The target is the manganese transport regulator from Bacillota.

Target sequence: MPTPSMEDYLERIYTLIQEKGYARVSDIAEALEVQPSSVTKMIQKLDKDEYLIYEKYRGLILTPKGENIGKKLVDRHTLLEEFLRMIGIEDEKLIYQDVEGIEHHLSWESIDAIQRLVMYLKQDKEFIDKFNELKKALDDQDLV

Starting binder: SEEMERTLKEAAEIFLKLAKENNVEVSDEILENFGQEFVPWLEDLEEMSGGDEEVSEEDMFGQQKFFSEAYVNRLLRQQAKAAQ

A model of the two together, with the target as the first chain:
Amino acid sequence: MPTPSMEDYLERIYTLIQEKGYARVSDIAEALEVQPSSVTKMIQKLDKDEYLIYEKYRGLILTPKGENIGKKLVDRHTLLEEFLRMIGIEDEKLIYQDVEGIEHHLSWESIDAIQRLVMYLKQDKEFIDKFNELKKALDDQDLV
Amino acid sequence: SEEMERTLKEAAEIFLKLAKENNVEVSDEILENFGQEFVPWLEDLEEMSGGDEEVSEEDMFGQQKFFSEAYVNRLLRQQAKAAQ
């Protein structure tokens, strides 16, 4: 399993806190499929870089810096999932896998552009329907 | 354990007080779920600390308060989302 980036940790920690109100080391380790010792080391790095405070007896607390970035990363992930659904990808496992594979490689300029496109297309359902009909038409023509 | 049961009772009292202050109704089911989450959370926190450290009364109160506040805030968020 590849080692998660700092972004994966901040995104997961933010998600856990939003869902449960707290983030446990064991929950993070399970979600990212890494050892608890790896999580502890990354938490120390994130603490040093002022993204979070690890209080041994109170657990993890995101700083305003960590919270802002964590929210931005979750919003990016959600946006990319919505984009793939809008263009006709129906398999939720494939959507998650593809977003996980690309999200760290897109510039924020590209994310902003995708956001604008998604916002426009949500107002124009007729366009999305026609776009997805094109996929069906191409599939029926057995194109190579 | 008897110590865990005492700590859980103390946390539940803090939780119920905070819930009342925030106009959050707490059913028997919600209170049971609170306890079922609190105990593993505290045990996990202690395990990450090496498991042998004594926790001061101040730290124990802080843990109880922190978790109770987090749980009340979760319930408030859930209520707000359900109202949409």

All structures and binding outcomes here are computed, not measured.

Once Ala70→Asn is introduced into the binder, the predicted interaction weakens. Ala70, in helix 3, rests against target Gly21, while the Asn variant cannot be placed reliably on the target. Such a close approach to the backbone may leave little room for a larger polar group.

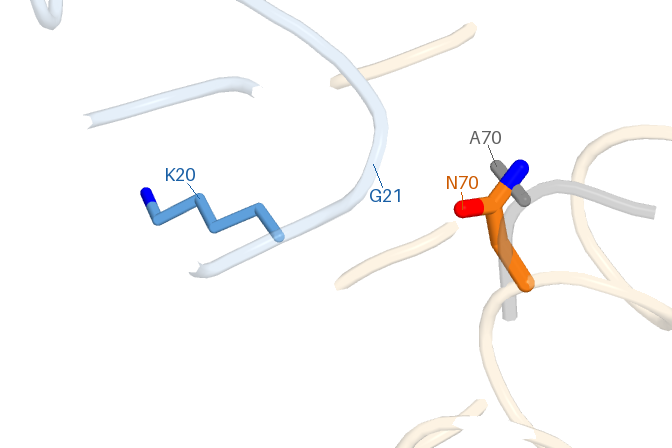
Ala70→Asn near target Lys20 and Gly21, with the old side chain gray, the new one orange and target residues blue. Each close-up shows one of several predicted models, with close polar atoms joined by dashes; the text counts only contacts that most of the models share.

As a variant of the starting design, the candidate with Asn23→Gly, Gly35→Leu and Pro40→Ala is a weaker predicted binder. Of the original residues, only Pro40 in helix 2 has a steady contact, a backbone hydrogen bond to target Arg24. The candidate has no dependable bound structure, and the three effects cannot be separated.

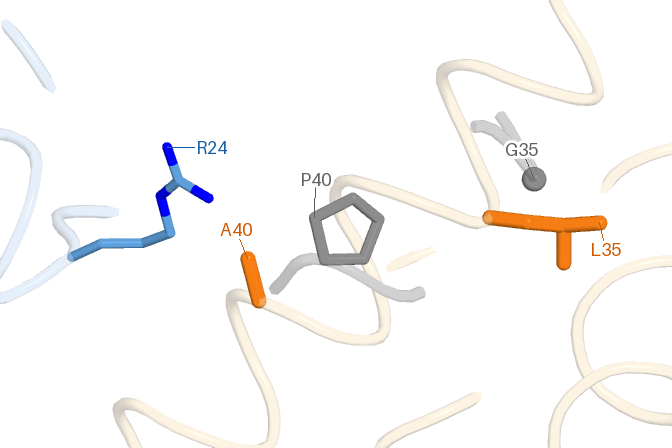
Pro40→Ala and Gly35→Leu, shown with target Arg24.

For Asp44→Glu, predicted binding goes up. In helix 2, Asp44 forms a salt bridge with target Arg24 and a hydrogen bond to Ser26. Glu still touches both and adds hydrogen bonds to the target backbone at Val25 and Ser26, probably because its extra methylene extends the carboxylate's reach. Several contacts elsewhere also shift, and this becomes the best design so far.

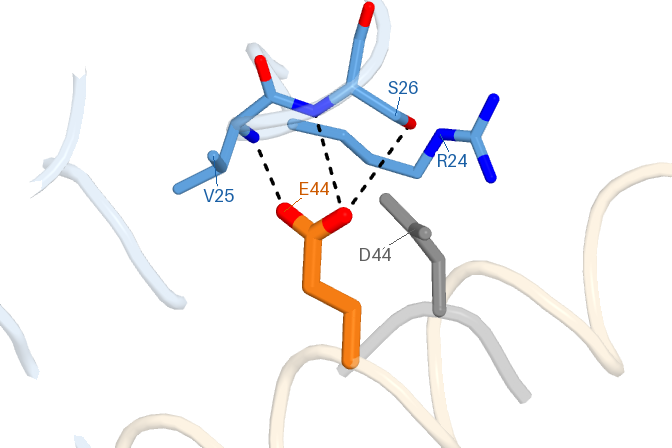
Asp44→Glu beside target Arg24, Val25 and Ser26.

With Ser49→His added, the modelled interaction stays about the same. Ser49 in helix 2 only grazes target Lys56, whereas His lies against target Tyr54, Glu55 and Lys56 and hydrogen bonds to the Lys56 backbone. The extra contacts bring no clear benefit, so the mutation is set aside.

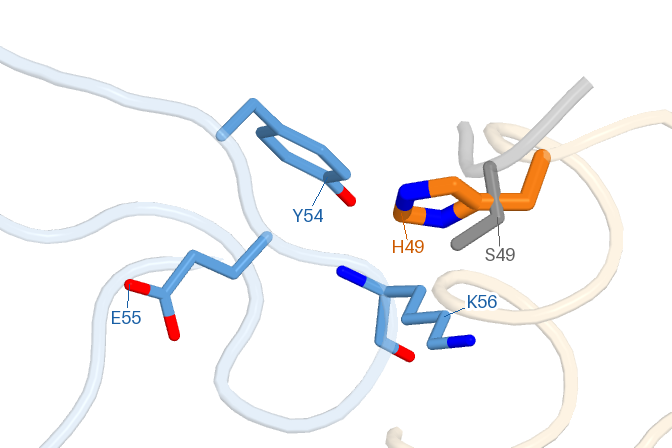
Ser49→His beside target Tyr54, Glu55 and Lys56.

Compared with the best design so far, the candidate carrying Glu37→Lys, Met48→Gly and Arg74→Lys is expected to bind far more weakly. Beforehand, Glu37 hydrogen bonds to target Tyr22, Met48 touches target Val25 and Tyr54, and Arg74 bonds to the backbone of target Lys20. No reliable complex emerges afterward. Charge reversal, a helix-loosening glycine and a lost guanidinium group could each contribute.

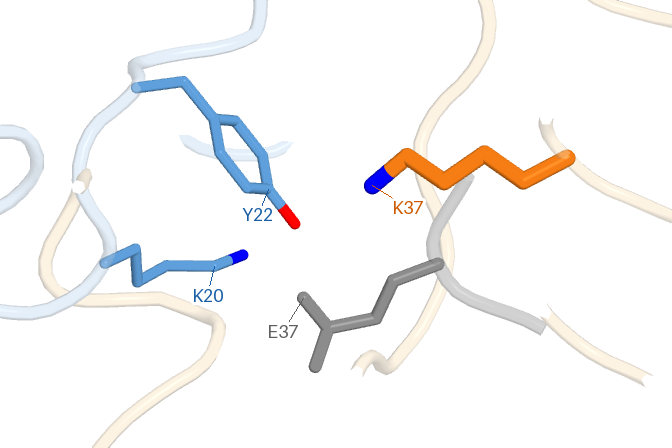
Glu37→Lys overlaid on the earlier pose, with target Lys20 and Tyr22.

Glu44→Trp sends predicted binding down. The indole finds contacts with target Arg24, Gly59 and Leu60, but the hydrogen bonds to Val25 and Ser26 disappear. A broad aromatic surface seems a poor substitute for a carboxylate at this polar site.

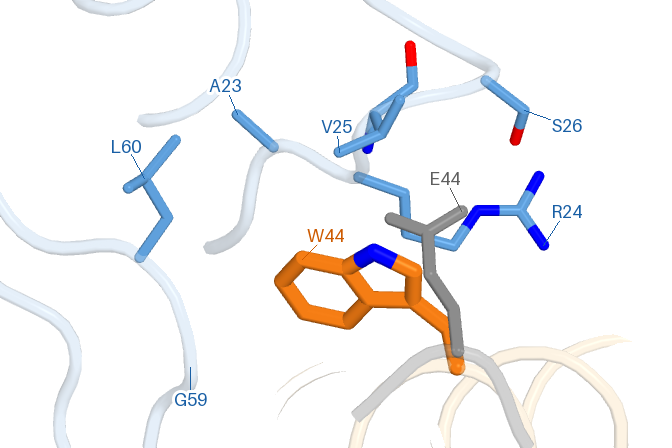
Glu44→Trp among target Arg24, Val25, Ser26, Gly59 and Leu60.

Once Pro40→Tyr, Phe66→Pro and Arg77→Val are introduced, the computed interaction weakens sharply. Pro40 brushes target Arg24, Phe66 leans on target Arg58, and Arg77 hydrogen bonds to the backbone of target Gln18. The variant's placement is uncertain. Proline within helix 3 is a plausible culprit, since it lacks the backbone NH a helix uses, but its effect is not isolated.

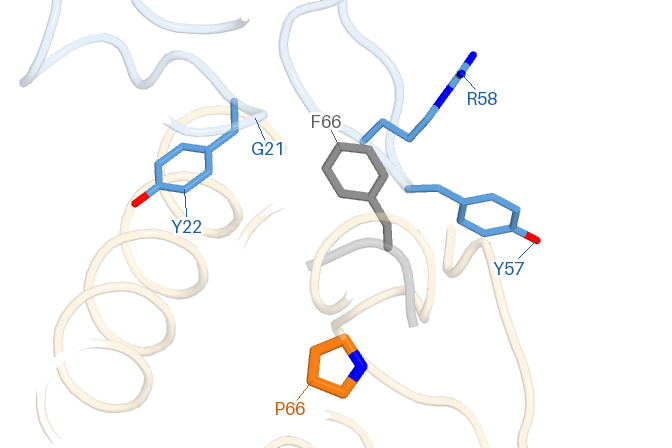
Phe66→Pro overlaid on the earlier pose, with target Gly21, Tyr22, Tyr57 and Arg58.

The candidate combining Leu45→Glu, Ser49→His and Lys81→Arg is a stronger predicted binder. Leu45 in helix 2 touches target Tyr54, Lys56 and Tyr57, while Glu only skims Tyr54. His49 settles against target Tyr54 and Lys56, and position 81 has no steady contact before or after. Salt bridges also appear from binder Glu44 to target Arg24 and from binder Asp59 to target Arg58, so the gain may reflect a resettling of the interface. No single mutation can take the credit, and all three are carried forward.

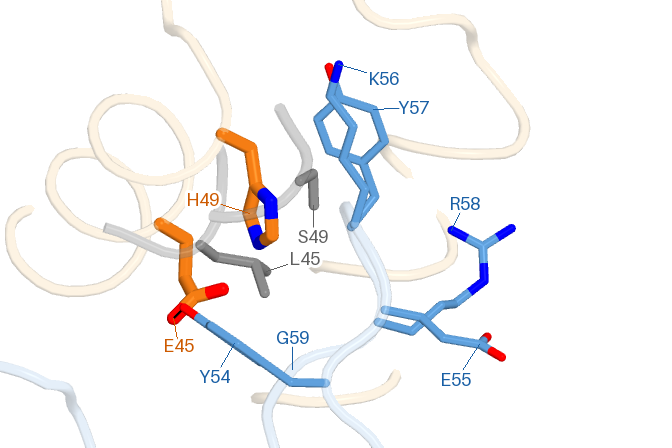
Leu45→Glu and Ser49→His along the target stretch from Tyr54 to Gly59.

For Glu44→Trp, Phe66→Glu and Arg74→His together, predicted binding drops steeply, leaving no trustworthy pose. The mutations replace the carboxylate that holds target Arg24 and Ser26, the ring that spans target Tyr22 and Arg58 through Ile61, and the arginine at target Lys20. Any of these losses could matter.

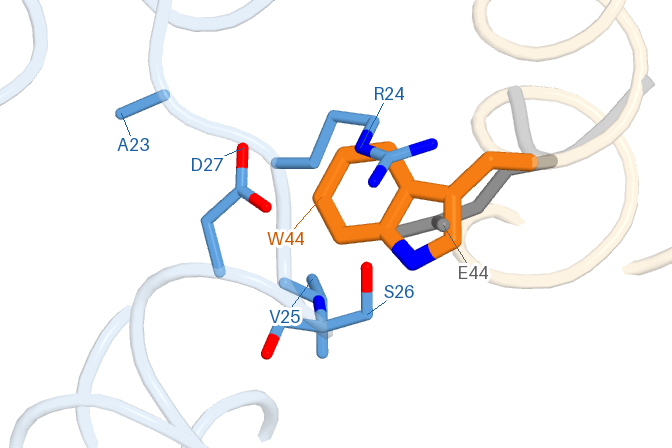
Glu44→Trp overlaid on the earlier pose, with target Ala23 through Asp27.

When Arg74→Gln is made alone, the modelled interaction weakens greatly. Arg74 in helix 3 lies along target Lys20 and hydrogen bonds to its backbone, while the Gln variant has no well-defined binding mode. Gln can donate hydrogen bonds too, which suggests that arginine's length or positive charge is important.

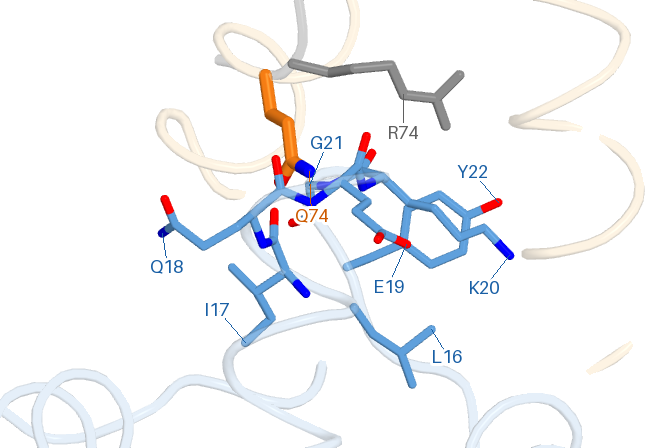
Arg74→Gln overlaid on the earlier pose, with target Leu16 through Tyr22.

As a variant of the best design so far, Glu44→Gln is a much weaker predicted binder. Gln still touches target Arg24 and hydrogen bonds to it and to Ser26, but the salt bridge and the bond to the Ser26 backbone are gone. The two side chains are nearly the same size, so the comparison points to the negative charge.

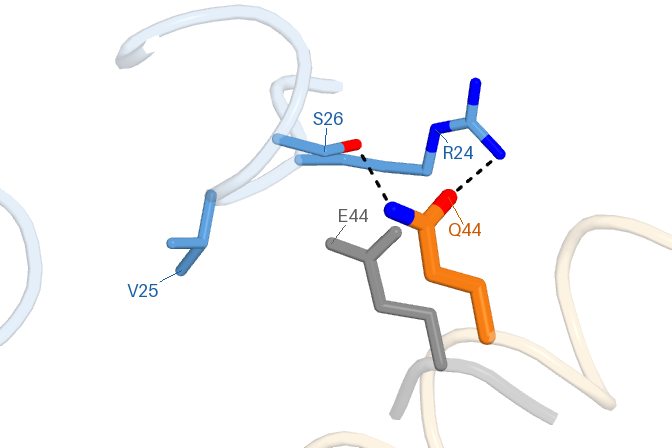
Glu44→Gln beside target Arg24, Val25 and Ser26.

With Gln63→Gly, Phe66→Asp and Ala70→Glu, computed binding falls a long way. These positions line one face of helix 3, meeting target Tyr57, the patch from Arg58 to Ile61, and Gly21 and Tyr22. The variant cannot be positioned with confidence. Adding a glycine and putting two acids in place of nonpolar contacts probably disrupts that face.

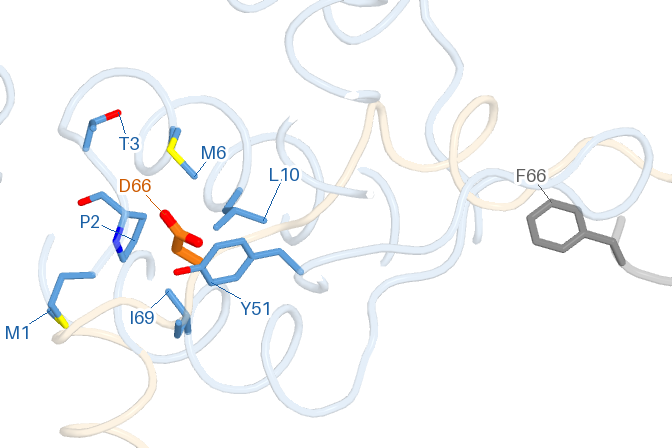
Phe66→Asp overlaid on the earlier pose, with target residues including Met6, Leu10, Tyr51 and Ile69.

Once His49→Asp is introduced, the predicted interaction becomes far weaker. His49 rests on target Tyr54 and Lys56, and no credible complex is found with Asp. Since Ser served about as well as His earlier, losing the ring is an unlikely full explanation. Asp may instead be repelled by nearby acids, such as target Glu55 or the binder's own Glu45.

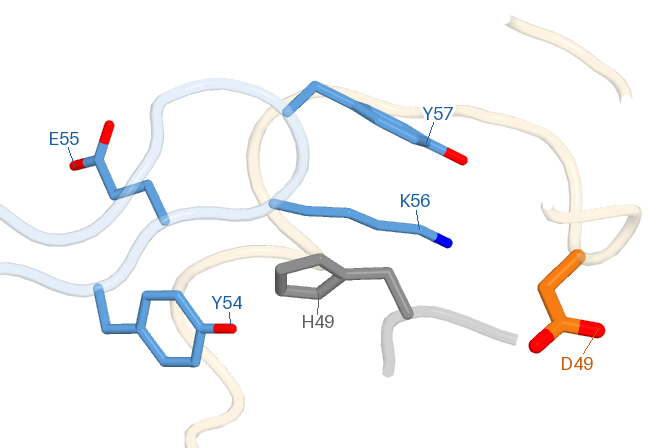
His49→Asp overlaid on the earlier pose, with target Tyr54 through Tyr57.

The Tyr71→Ile candidate is expected to bind more strongly than the best design so far. Tyr71 in helix 3 has no lasting target contact, whereas Ile sits against target Tyr22. Binder Glu37 and Ala70 lose their packing on that ring, while Arg74 gains contact with target Glu19 and Glu45 with target Tyr54. A compact hydrophobic side chain apparently fits better here, and Ile71 is kept.

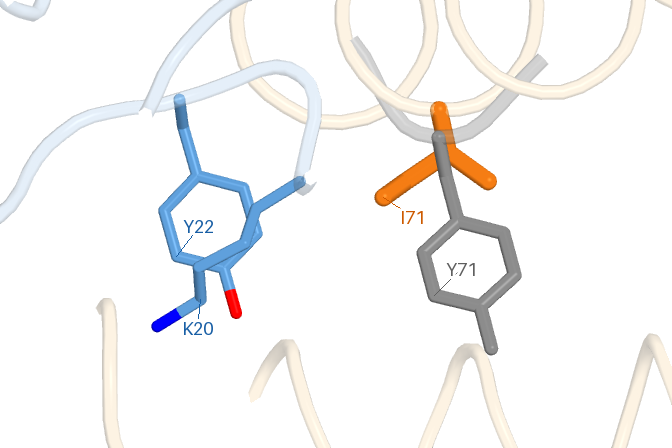
Tyr71→Ile near target Lys20 and Tyr22.

For Gln78→Glu, predicted binding shows no real movement. Neither side chain makes a steady target contact from this part of helix 3, which probably explains why the added charge matters little. Gln78 stays.

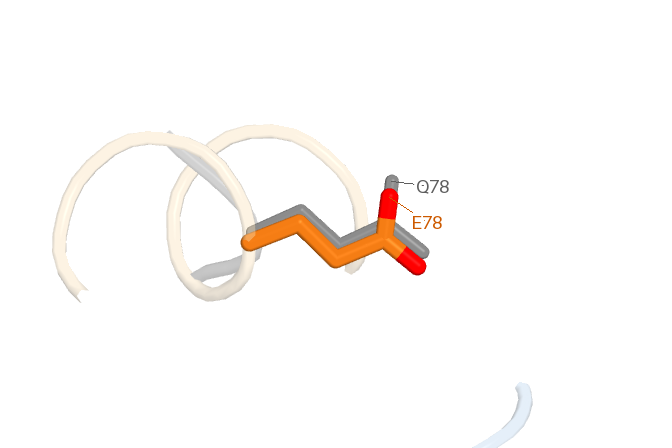
Gln78→Glu, with no target residue close enough to draw.

With Gly62→Gln in place, the modelled interaction is essentially unchanged. Gly62 in helix 3 is just within reach of target Tyr57 and Arg58, and Gln makes fuller contact with Arg58. There seems to be room for a side chain but little reward for one, so Gly62 remains.

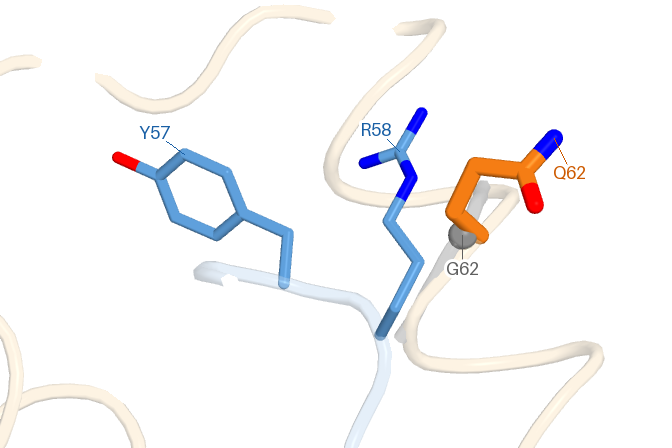
Gly62→Gln beside target Tyr57 and Arg58.

The candidate with Glu44→Pro, Asp59→Lys and Arg77→Tyr is a far weaker predicted binder, with no reliable bound arrangement. Pro cannot reproduce Glu44's bonds to target Arg24, Val25 and Ser26. Lys59 puts a positive charge where Asp paired with target Arg58, and Tyr77 replaces an arginine bonded to the target backbone at Ile17 and Gln18. Their individual costs are unknown.

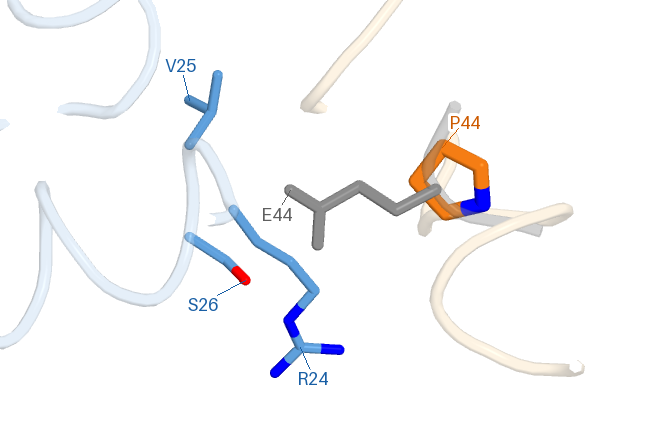
Glu44→Pro overlaid on the earlier pose, with target Arg24, Val25 and Ser26.

His49→Tyr leaves computed binding about level. Both rings lie against target Lys56, consistent with a position that accepts several uncharged side chains. His49 is retained.

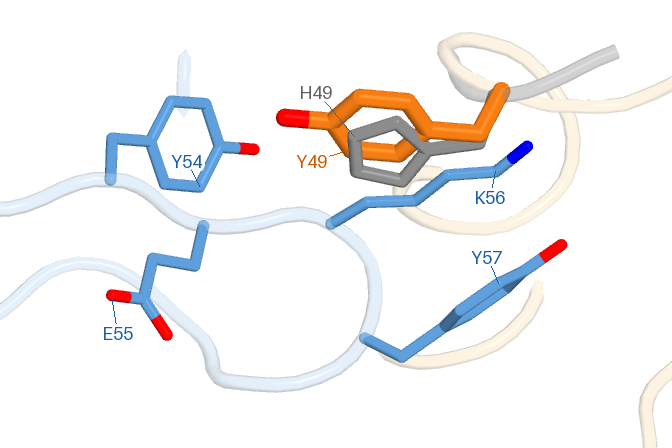
His49→Tyr beside target Tyr54, Glu55, Lys56 and Tyr57.

Once Phe66→Asp is introduced alone, the predicted interaction weakens severely. Phe66 contacts target Tyr22, Arg58, Gly59, Leu60 and Ile61, and Asp trades all that for a salt bridge to Arg58. Meanwhile, binder Asp59 loses its own bridge to that arginine, and Glu45 lets go of target Tyr54. The new ion pair apparently cannot make up for the lost aromatic packing.

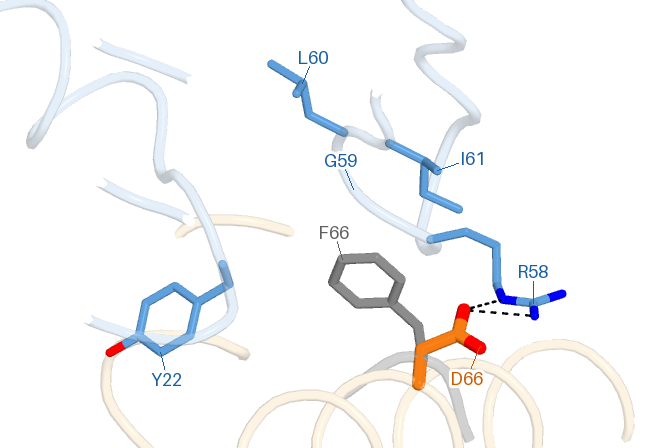
Phe66→Asp among target Tyr22 and Arg58 through Ile61.

The best design overall carries Asp44→Glu, Leu45→Glu, Ser49→His, Tyr71→Ile and Lys81→Arg. It is predicted to bind far better than the starting binder, with a confidently modelled interface.

Final binder: SEEMERTLKEAAEIFLKLAKENNVEVSDEILENFGQEFVPWLEEEEEMHGGDEEVSEEDMFGQQKFFSEAIVNRLLRQQARAAQ

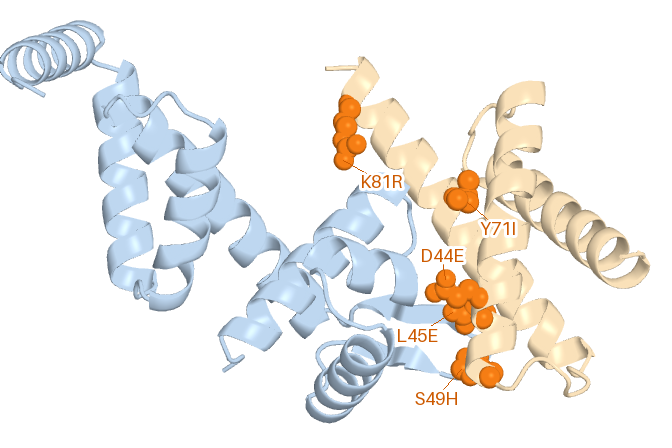
The final complex, with the target pale blue, the binder pale orange and side chains that differ from the start as orange spheres.

Against this target, the predictions most clearly favor three binder anchors. Position 44 wants Glu, with the charge to pair with target Arg24 and the reach to meet the backbone of Val25 and Ser26. Position 66 favors Phe, spread over target Tyr22 and Arg58 through Ile61. Position 74 favors Arg against the backbone of target Lys20.

Around these, the models prefer a small Ala70 over target Gly21, a hydrophobic Ile71 on target Tyr22, and an uncharged residue at 49 beside target Lys56. Binder Glu45 and Arg81 are supported only as part of a combination. The final model also uses binder Glu37, Trp41 and Phe67 around target Tyr22, binder Glu53 and Asp59 against target Lys56 and Arg58, and binder Arg77 at target Ile17 and Gln18, though none of these is tested alone.

The predictions argue against Gln or Trp at binder position 44, Asp at 49 or 66, Asn at 70 and Gln at 74. New prolines or glycines in the contacting helices also look risky, although they appear only alongside other mutations. Despite the site's many basic residues, acids seem to help only where they are well placed, and extra contacts alone do not guarantee stronger predicted binding.